Target, the abasic site processing protein from Cephaloticoccus sp.: MCNRYTLIDPDGAFAEIARILGVPLNKPDWVTQRYNIGLMQIAPTVVNRGSGHEVLPMNFGYFPRAGADMINNARSETVYAKPSFKKAVVSHRCAIPTTGFIDWETDEKGRKWPHVFTLDHGRPYAMAAIWNSGSAEKAVPPNFCIVTREPNELVGRIHNRMPVILREEHLARWLDPSPMAESEFLEIAKPYPADRMKEHEISTYANNVRHEGPECFGPPTPRPKRDAQLELGFE

Starting design, a 72-residue minibinder: MKKKSLSDKEKKVIKELLHNYFKGYKKNGYSADAERAINNVMIIAKAWGLSPSQLAEARQILLDEAEKLLKQ

In silico complex, binder last:
């Protein structure tokens, strides 16, 4: 469910996070324009490990321990109740620089139609995530999953989950490594306001996670016209 | 220290990282994406502190290993 996102303006995304935090935050040279970031890919994250804010490369896909199956998302509604997530949500939180996330409308025939969700004027933002540092010795890179929740009205037209999008007033506290109580977490995890977001349909070229580039944001793919004879029983 | 070639332990780790990406792709029904998997490992290796000469050595090891995996 919240398994695909974009970073088409990486310079702008890091500048926006730096502005909100009130500190410099330099984009690493390996961070490039991306249209179609998905699971099993390395993506930039912002963390605070106690000595200030920094950018870390992490695997999109969370491993609670070495050898565990990959976990895609953490549901905000249950994250404090699940042993796999509780330690991380309490003290291993990170922010995912983002320009949009992609989710799919499913039609009555099960076909998947991609929509991108952005803030007003395409303004970059940060999604809430939890992470594990991994182990170099066990060949496990630092790794994260996105925190999800029930959708706001806009996202809810398309899909039944949305990412937790961090409001400006919450970003520094979310990144602060000190323990977070569940009540404070739930306040931060409230849905981003629908009237501050935009949505539009994009090309089904984006459906294949191996695809990259501006074609992913091409015009909506024309939907197949129904054969009126077949649908009405005429032959 | 950073001017040394890769140790046997470091070579094993970068190969295992690559194998984990190939296994993940295959398990999920995707064709292996060797270029993406190698790039993922190179980004992580740099973040783990490999020197430029170690990174060049690592890239060649990963290219050779990916070729073997694609033939399986």
């Amino acid at each position: 469910m919240c398994n695909r996102y974009t970073l088409i303006d990486p310079d702008g995304a890091f500048a926006e996070i730096a502005r909100i935090l009130g500190v410099p935050l330099n984009k690493p040279d390996w961070v490039t324009q991306r249209y179609n970031i998905g699971l099993m890919q390395i993506a930039p994250t912002v963390v605070n490990r106690g000595s200030g804010h920094e950018v870390l490369p992490m695997n999109f896909g969370y491993f609670p321990r070495a050898g565990a199956d990959m976990i895609n998302n953490a549901r905000s509604e249950t994250v404090y109740a699940k042993p796999s997530f509780k330690k991380a949500v309490v003290s291993h939180r990170c922010a995912i620089p983002t320009t949009g996330f992609i989710d799919w409308e499913t039609d009555e025939k099960g076909r998947k139609w991609p929509h991108v969700f952005t803030l007003d004027h395409g303004r970059p933002y940060a999604m809430a995530a939890i992470w594990n540092s991994g182990s170099a010795e066990k060949a496990v890179p630092p790794n994260f999953c996105i925190v999800t929740r029930e959708p706001n009205e806009l996202v809810g037209r398309i899909h039944n989950r949305m990412p937790v999008i961090l409001r400006e007033e919450h970003l520094a506290r979310w990144l602060d490594p000190s323990p977070m109580a569940e009540s404070e977490f739930l306040e931060i995890a409230k849905p981003y306001p629908a009237d501050r977001m935009k949505e539009h349909e994009i090309s089904t070229y984006a459906n294949n996670v191996r695809h990259e580039g501006p074609e992913c944001f091409g015009p909506p793919t024309p939907r197949p016209k129904r054969d009126a004879q077949l649908e009405l029983g005429f032959e | 220290m950073k001017k040394k070639s890769l140790s046997d332990k470091e070579k094993k780790v970068i190969k295992e990282l690559l194998h984990n990406y190939f296994k993940g792709y295959k398990k999920n029904g995707y064709s292996a994406d060797a270029e993406r998997a190698i790039n993922n490992v190179m980004i992580i290796a740099k973040a783990w502190g490999l020197s430029p000469s170690q990174l060049a050595e690592a890239r060649q090891i990963l290219l050779d290993e990916a070729e073997k995996l694609l033939k399986q």

The site combines target strand residues, including Met40, Gln41, Ile42, Pro57 and Asn59, with surrounding loops bearing Trp30, Ala139, Pro141 and Arg210. The binder meets it mainly through its first two helices. Every structure and binding effect described here is computed, and none has been measured. Each variant is made from, and compared with, the incumbent, the best design so far.

## Leu17Trp

Leu17Trp, in helix 1, is expected to reduce affinity. Tryptophan rests on the target's Ala139 and Pro141, as leucine does. Binder Lys46 gains contact with target Trp30, but binder Val13 leaves Ala139, and binder Arg36 loses its hydrogen bonds to the backbone of target Val209 and Arg210. The larger ring may disturb the fit without finding new partners.

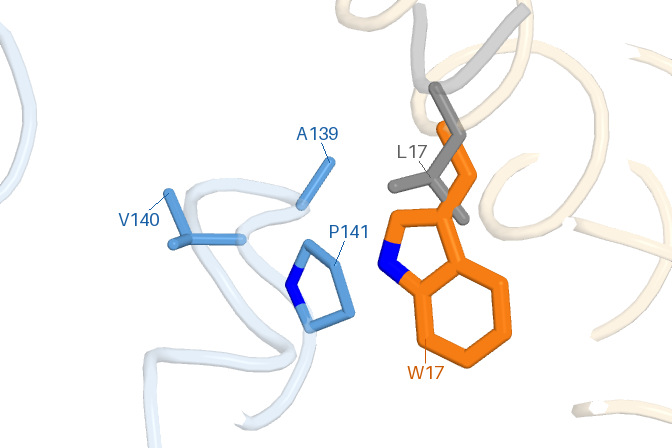
Leu17Trp beside target Ala139, Val140 and Pro141, with the old side chain gray, the new one orange and target residues blue. These views use one predicted model apiece and draw its polar contacts as dashes; the text follows the consensus of the predictions, so the two can differ.

## Glu16Phe

With Glu16Phe, also in helix 1, expected affinity stays about the same. Phenylalanine keeps the contact with target Ala139 and adds Lys138. The pose shifts: binder Asn20 gains a hydrogen bond to the Lys138 backbone, while binder Val13 loses Ala139. Gains and losses may cancel.

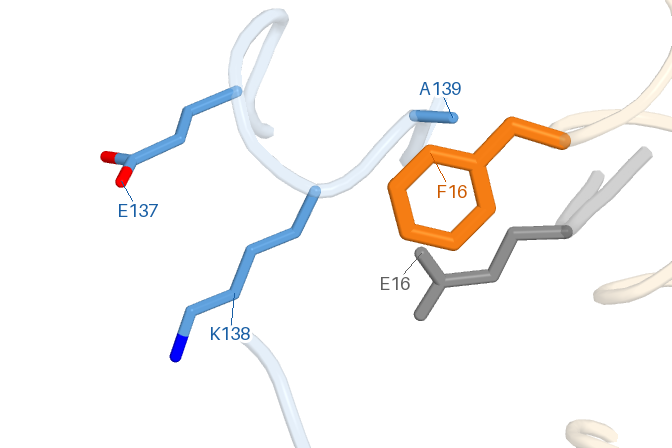
Glu16Phe with target Glu137, Lys138 and Ala139.

## Ser31Asp

Ser31Asp, in the loop between helices 1 and 2, is expected to enhance affinity and becomes the incumbent. Both side chains only graze target Arg210, and binder Arg36 loses its hydrogen bonds to the target backbone, so the contacts do not explain the gain. Longer-range attraction between aspartate and arginine is one possibility.

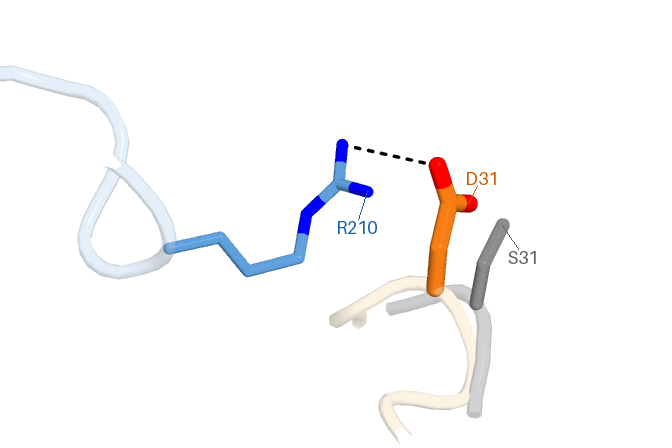
Ser31Asp near target Arg210.

## Leu17Pro + Asn20Gln + Tyr21Glu + Arg36Val

Together, Leu17Pro + Asn20Gln + Tyr21Glu + Arg36Val are expected to reduce affinity sharply. In the incumbent, Leu17 lies on target Ala139 and Pro141, Asn20 skims Met40 and Ala139, Tyr21 engages Met40 and Asn59, and Arg36 rests on Gln41. The variant cannot be placed reliably on the target. Proline may disrupt helix 1, and glutamate puts a charge beside nonpolar surface, but no mutation can be singled out.

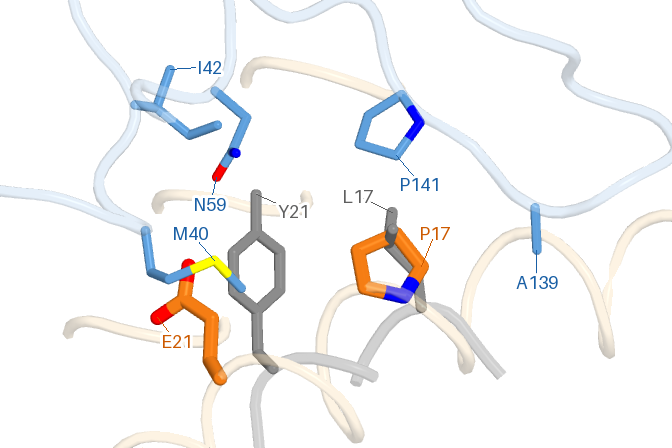
Tyr21Glu and Leu17Pro with target Met40, Ile42, Asn59, Ala139 and Pro141.

## Val13Ile

Val13Ile is expected to leave affinity essentially unchanged. The longer helix 1 side chain still touches target Ala139 and now reaches Ala136, an addition apparently too small to matter.

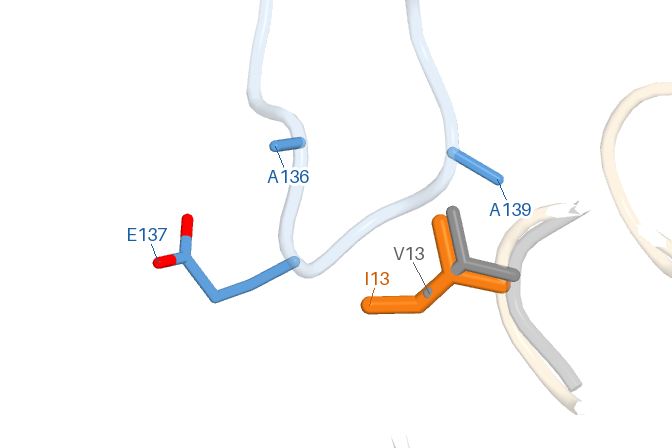
Val13Ile with target Ala136, Glu137 and Ala139.

## Asp33Pro

Little change in affinity is expected from Asp33Pro. Aspartate in this binder loop lies against target Arg210, whereas proline has no lasting partner on the target. That contact seems dispensable.

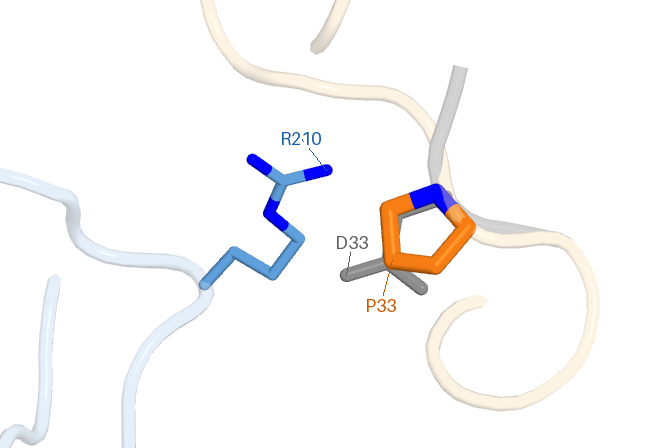
Asp33Pro near target Arg210.

## Tyr21Met

Tyr21Met, in helix 1, is expected to reduce affinity. Tyrosine lies against target Met40 and Asn59 and hydrogen-bonds to the latter; methionine touches Ile42 instead. Binder Tyr25 and Asn40 also lose hydrogen bonds to the Met40 backbone, and binder Arg36 leaves target Gln41. The cost may come from this wider rearrangement around methionine.

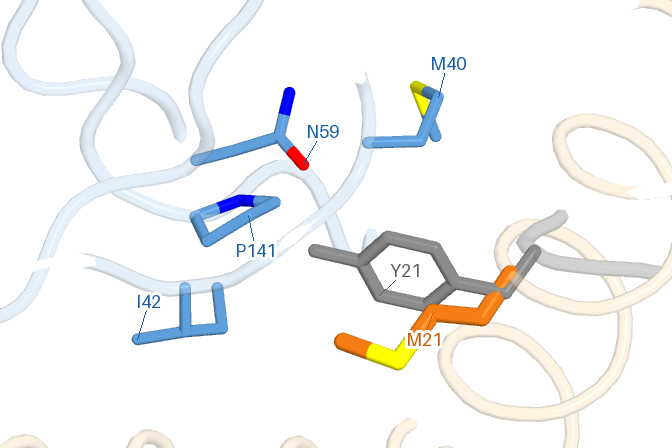
Tyr21Met with target Met40, Ile42, Asn59 and Pro141.

## Ala47Tyr

Enhanced affinity is expected from Ala47Tyr, in helix 2, and it is carried forward. Alanine reaches only target Pro57, while tyrosine spans Leu56, Pro57 and Pro142. Neighbouring binder Trp48 also gains contact with target Ala139 and Val140. Aromatic rings sit well against proline and leucine, so the gain probably comes from covering more nonpolar surface.

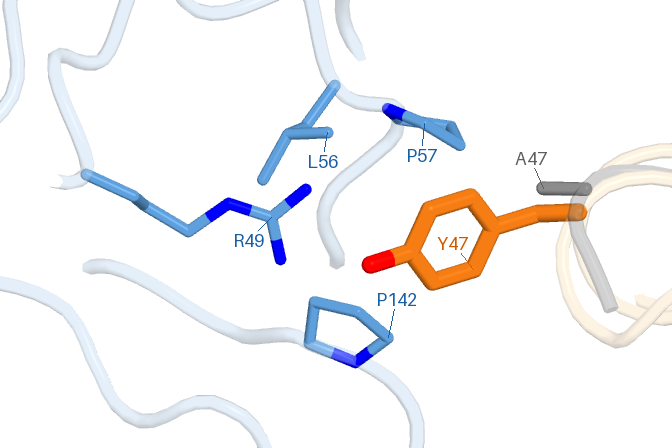
Ala47Tyr with target Arg49, Leu56, Pro57 and Pro142.

## Lys4Leu + Val13Ile + Tyr21Phe + Gln60Lys

The combination Lys4Leu + Val13Ile + Tyr21Phe + Gln60Lys is expected to have little net effect on affinity. Binder positions 4 and 60 make no consistent target contact before or after. Ile13 adds target Ala136 and Glu137. Phe21 keeps target Met40 and gains Ile42 but, lacking a hydroxyl, cannot hydrogen-bond to Asn59. That bond may be unnecessary, although the other mutations could mask a cost.

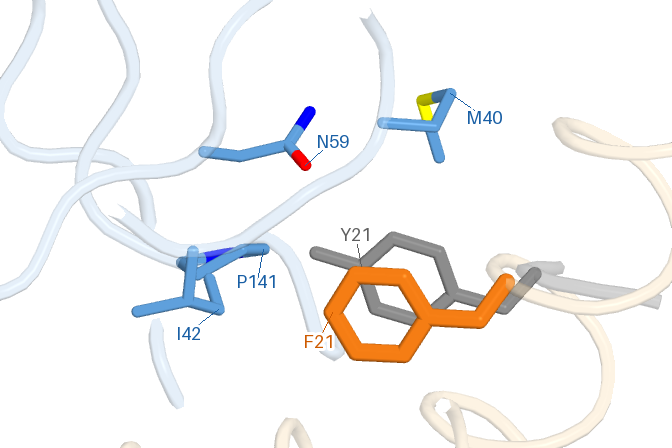
Tyr21Phe with target Met40, Ile42, Asn59 and Pro141.

## Arg36Lys

Arg36Lys, in helix 2, leaves expected affinity much as it was. Lysine still rests on target Gln41 but loses arginine's hydrogen bond to it, and binder Tyr30 loses one to the backbone of target Leu39. Either residue holds a positive charge near target Arg34, so any repulsion presumably persists.

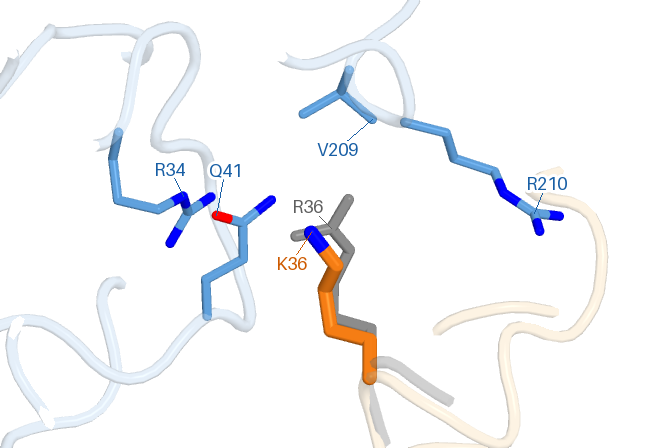
Arg36Lys with target Arg34, Gln41, Val209 and Arg210.

## Glu16Asp + Asn28Leu + Asn40Asp + Lys46Arg

Glu16Asp + Asn28Leu + Asn40Asp + Lys46Arg is expected to enhance affinity, and all four mutations pass into the incumbent. In helix 1, the shorter Asp16 draws back from target Ala139. Leu28 nestles against target Leu39, Met40 and Met70, where asparagine only brushed Met40.

In helix 2, Asp40 retains a hydrogen bond to the backbone of target Ile42, loses the one to Met40 and adds contact with Gln41. Arg46 forms a salt bridge with target Asp29, whereas lysine had no regular partner. Elsewhere, binder Asn20 and Ala32 gain hydrogen bonds to target Ala139 and Arg210, respectively. The nonpolar packing and salt bridge are plausible contributors, but neither is tested alone.

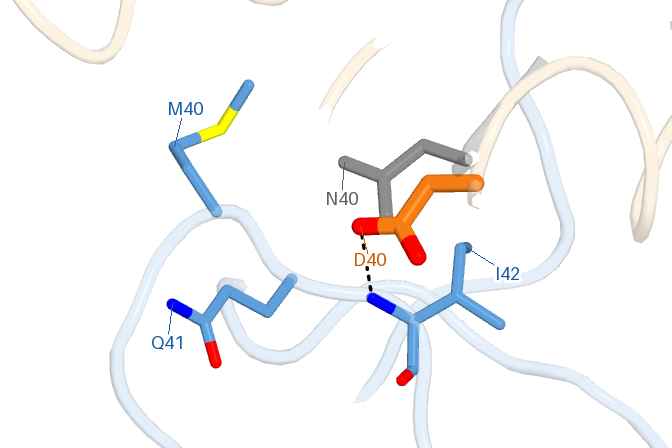
Asn40Asp with target Met40, Gln41 and Ile42.

## Gly24Gln

No appreciable shift in affinity is expected for Gly24Gln. Glutamine extends from helix 1 onto target Met40, which glycine hardly reaches. Meanwhile binder Leu17 and Asn20 lose their hold on target Ala139, and binder Tyr21 leaves Ile42, perhaps offsetting the added packing.

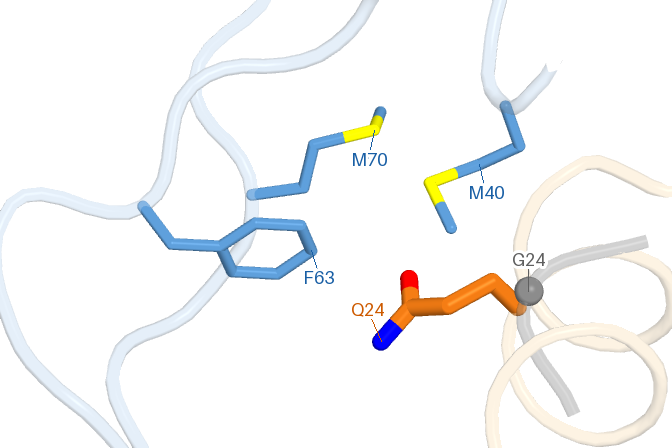
Gly24Gln with target Met40, Phe63 and Met70.

## Asp33Ser

Expected affinity holds steady with Asp33Ser. In this incumbent, Asp33 forms a salt bridge with target Arg210. Serine keeps only the packing, but binder Asp31 takes over the salt bridge, suggesting that either loop aspartate can serve.

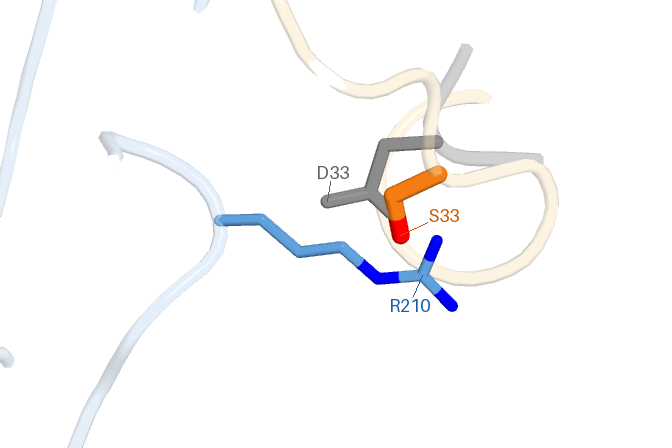
Asp33Ser near target Arg210.

## Leu28Ile

Leu28Ile is expected to make little difference to affinity. Isoleucine stays on target Leu39 and Met40 but does not reach Met70, so that contact appears optional.

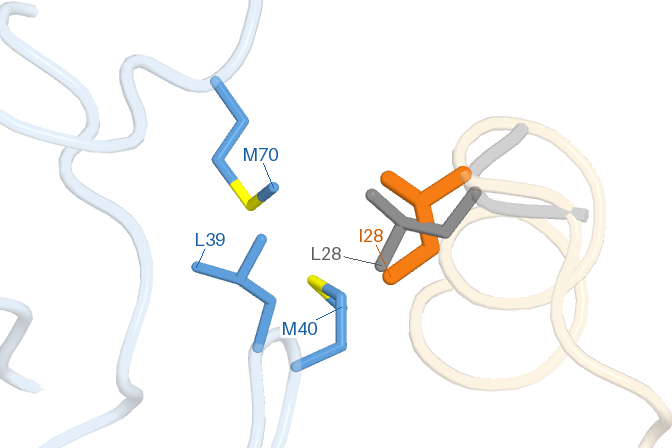
Leu28Ile with target Leu39, Met40 and Met70.

## Tyr47Trp

For Tyr47Trp, expected affinity is about level with the incumbent's. Tryptophan covers the same target residues, Leu56, Pro57 and Pro142. Either ring seems to suit this patch, with no return on the extra bulk.

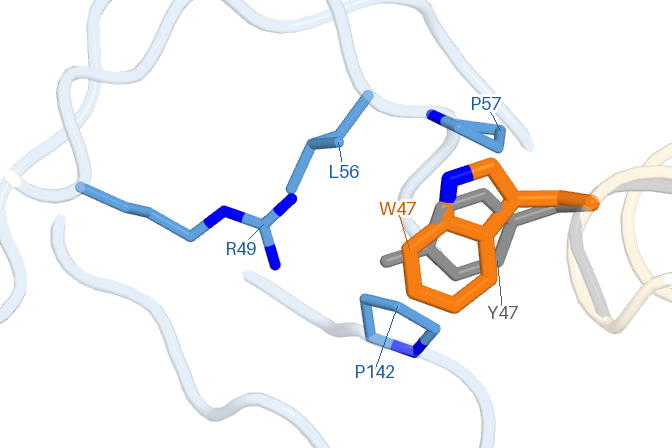
Tyr47Trp with target Arg49, Leu56, Pro57 and Pro142.

## Tyr21Ala

Tyr21Ala is expected to leave affinity roughly unchanged. Alanine gives up target Ile42 and Asn59 and scarcely meets Met40. Binder Asp31 gains a hydrogen bond to target Asn208, while binder Asp33 loses its salt bridge. The contacts do not readily explain why alanine is tolerated when methionine was not, though the incumbent has changed in between. Here, neither the ring nor its hydrogen bond appears essential.

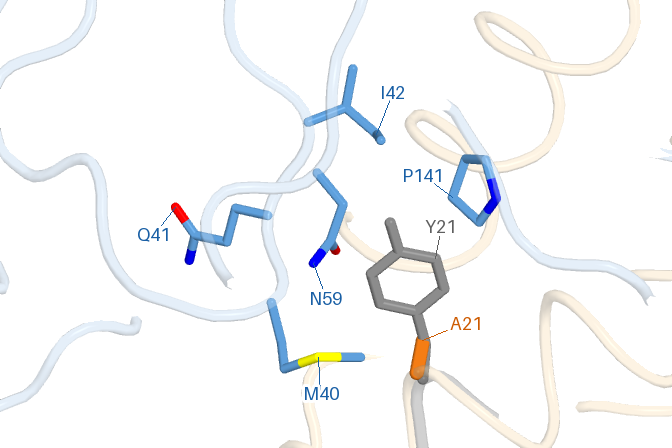
Tyr21Ala with target Met40, Gln41, Ile42, Asn59 and Pro141.

## What the predictions favor

The best design overall: MKKKSLSDKEKKVIKDLLHNYFKGYKKLGYDADAERAINDVMIIARYWGLSPSQLAEARQILLDEAEKLLKQ

It carries Glu16Asp + Asn28Leu + Ser31Asp + Asn40Asp + Lys46Arg + Ala47Tyr. Its interface is modelled with confidence, and its expected affinity is far higher than the starting design's.

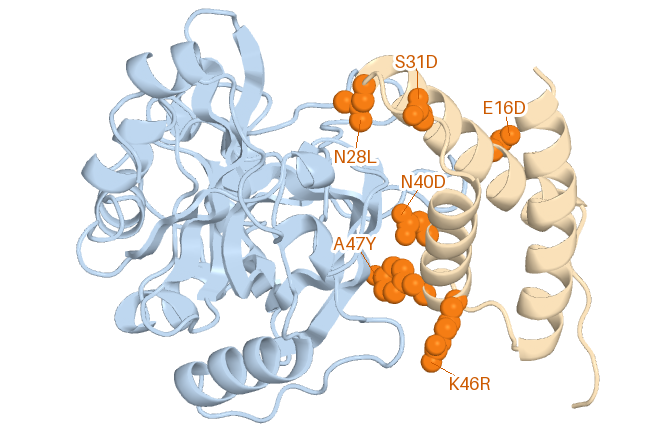
The final complex, with the target pale blue, the binder pale orange and side chains that differ from the start as orange spheres.

The predictions favor an aromatic residue, tyrosine or tryptophan, at binder position 47, over target Leu56, Pro57 and Pro142. Beside it, binder Ile43, Ile44 and Trp48 supply nonpolar packing across target Trp30, Ile42, Pro57 and the loop around Ala139, although they were never varied. Helix 1 suits moderate aliphatic side chains: valine or isoleucine at 13, leucine at 17, and leucine or isoleucine at 28 against target Leu39 and Met40.

Among polar residues, the predictions favor aspartate at binder position 31, near target Arg210, while position 33 is permissive. Binder Asp40 against the target's Ile42 backbone and Arg46 opposite target Asp29 are supported only as part of a group, as are Asp16 and the move to leucine at 28.

They disfavor tryptophan at 17, methionine at 21, and the combination that includes proline at 17 and glutamate at 21. Added bulk at 13, 16 or 24 brings new contacts with no clear predicted benefit.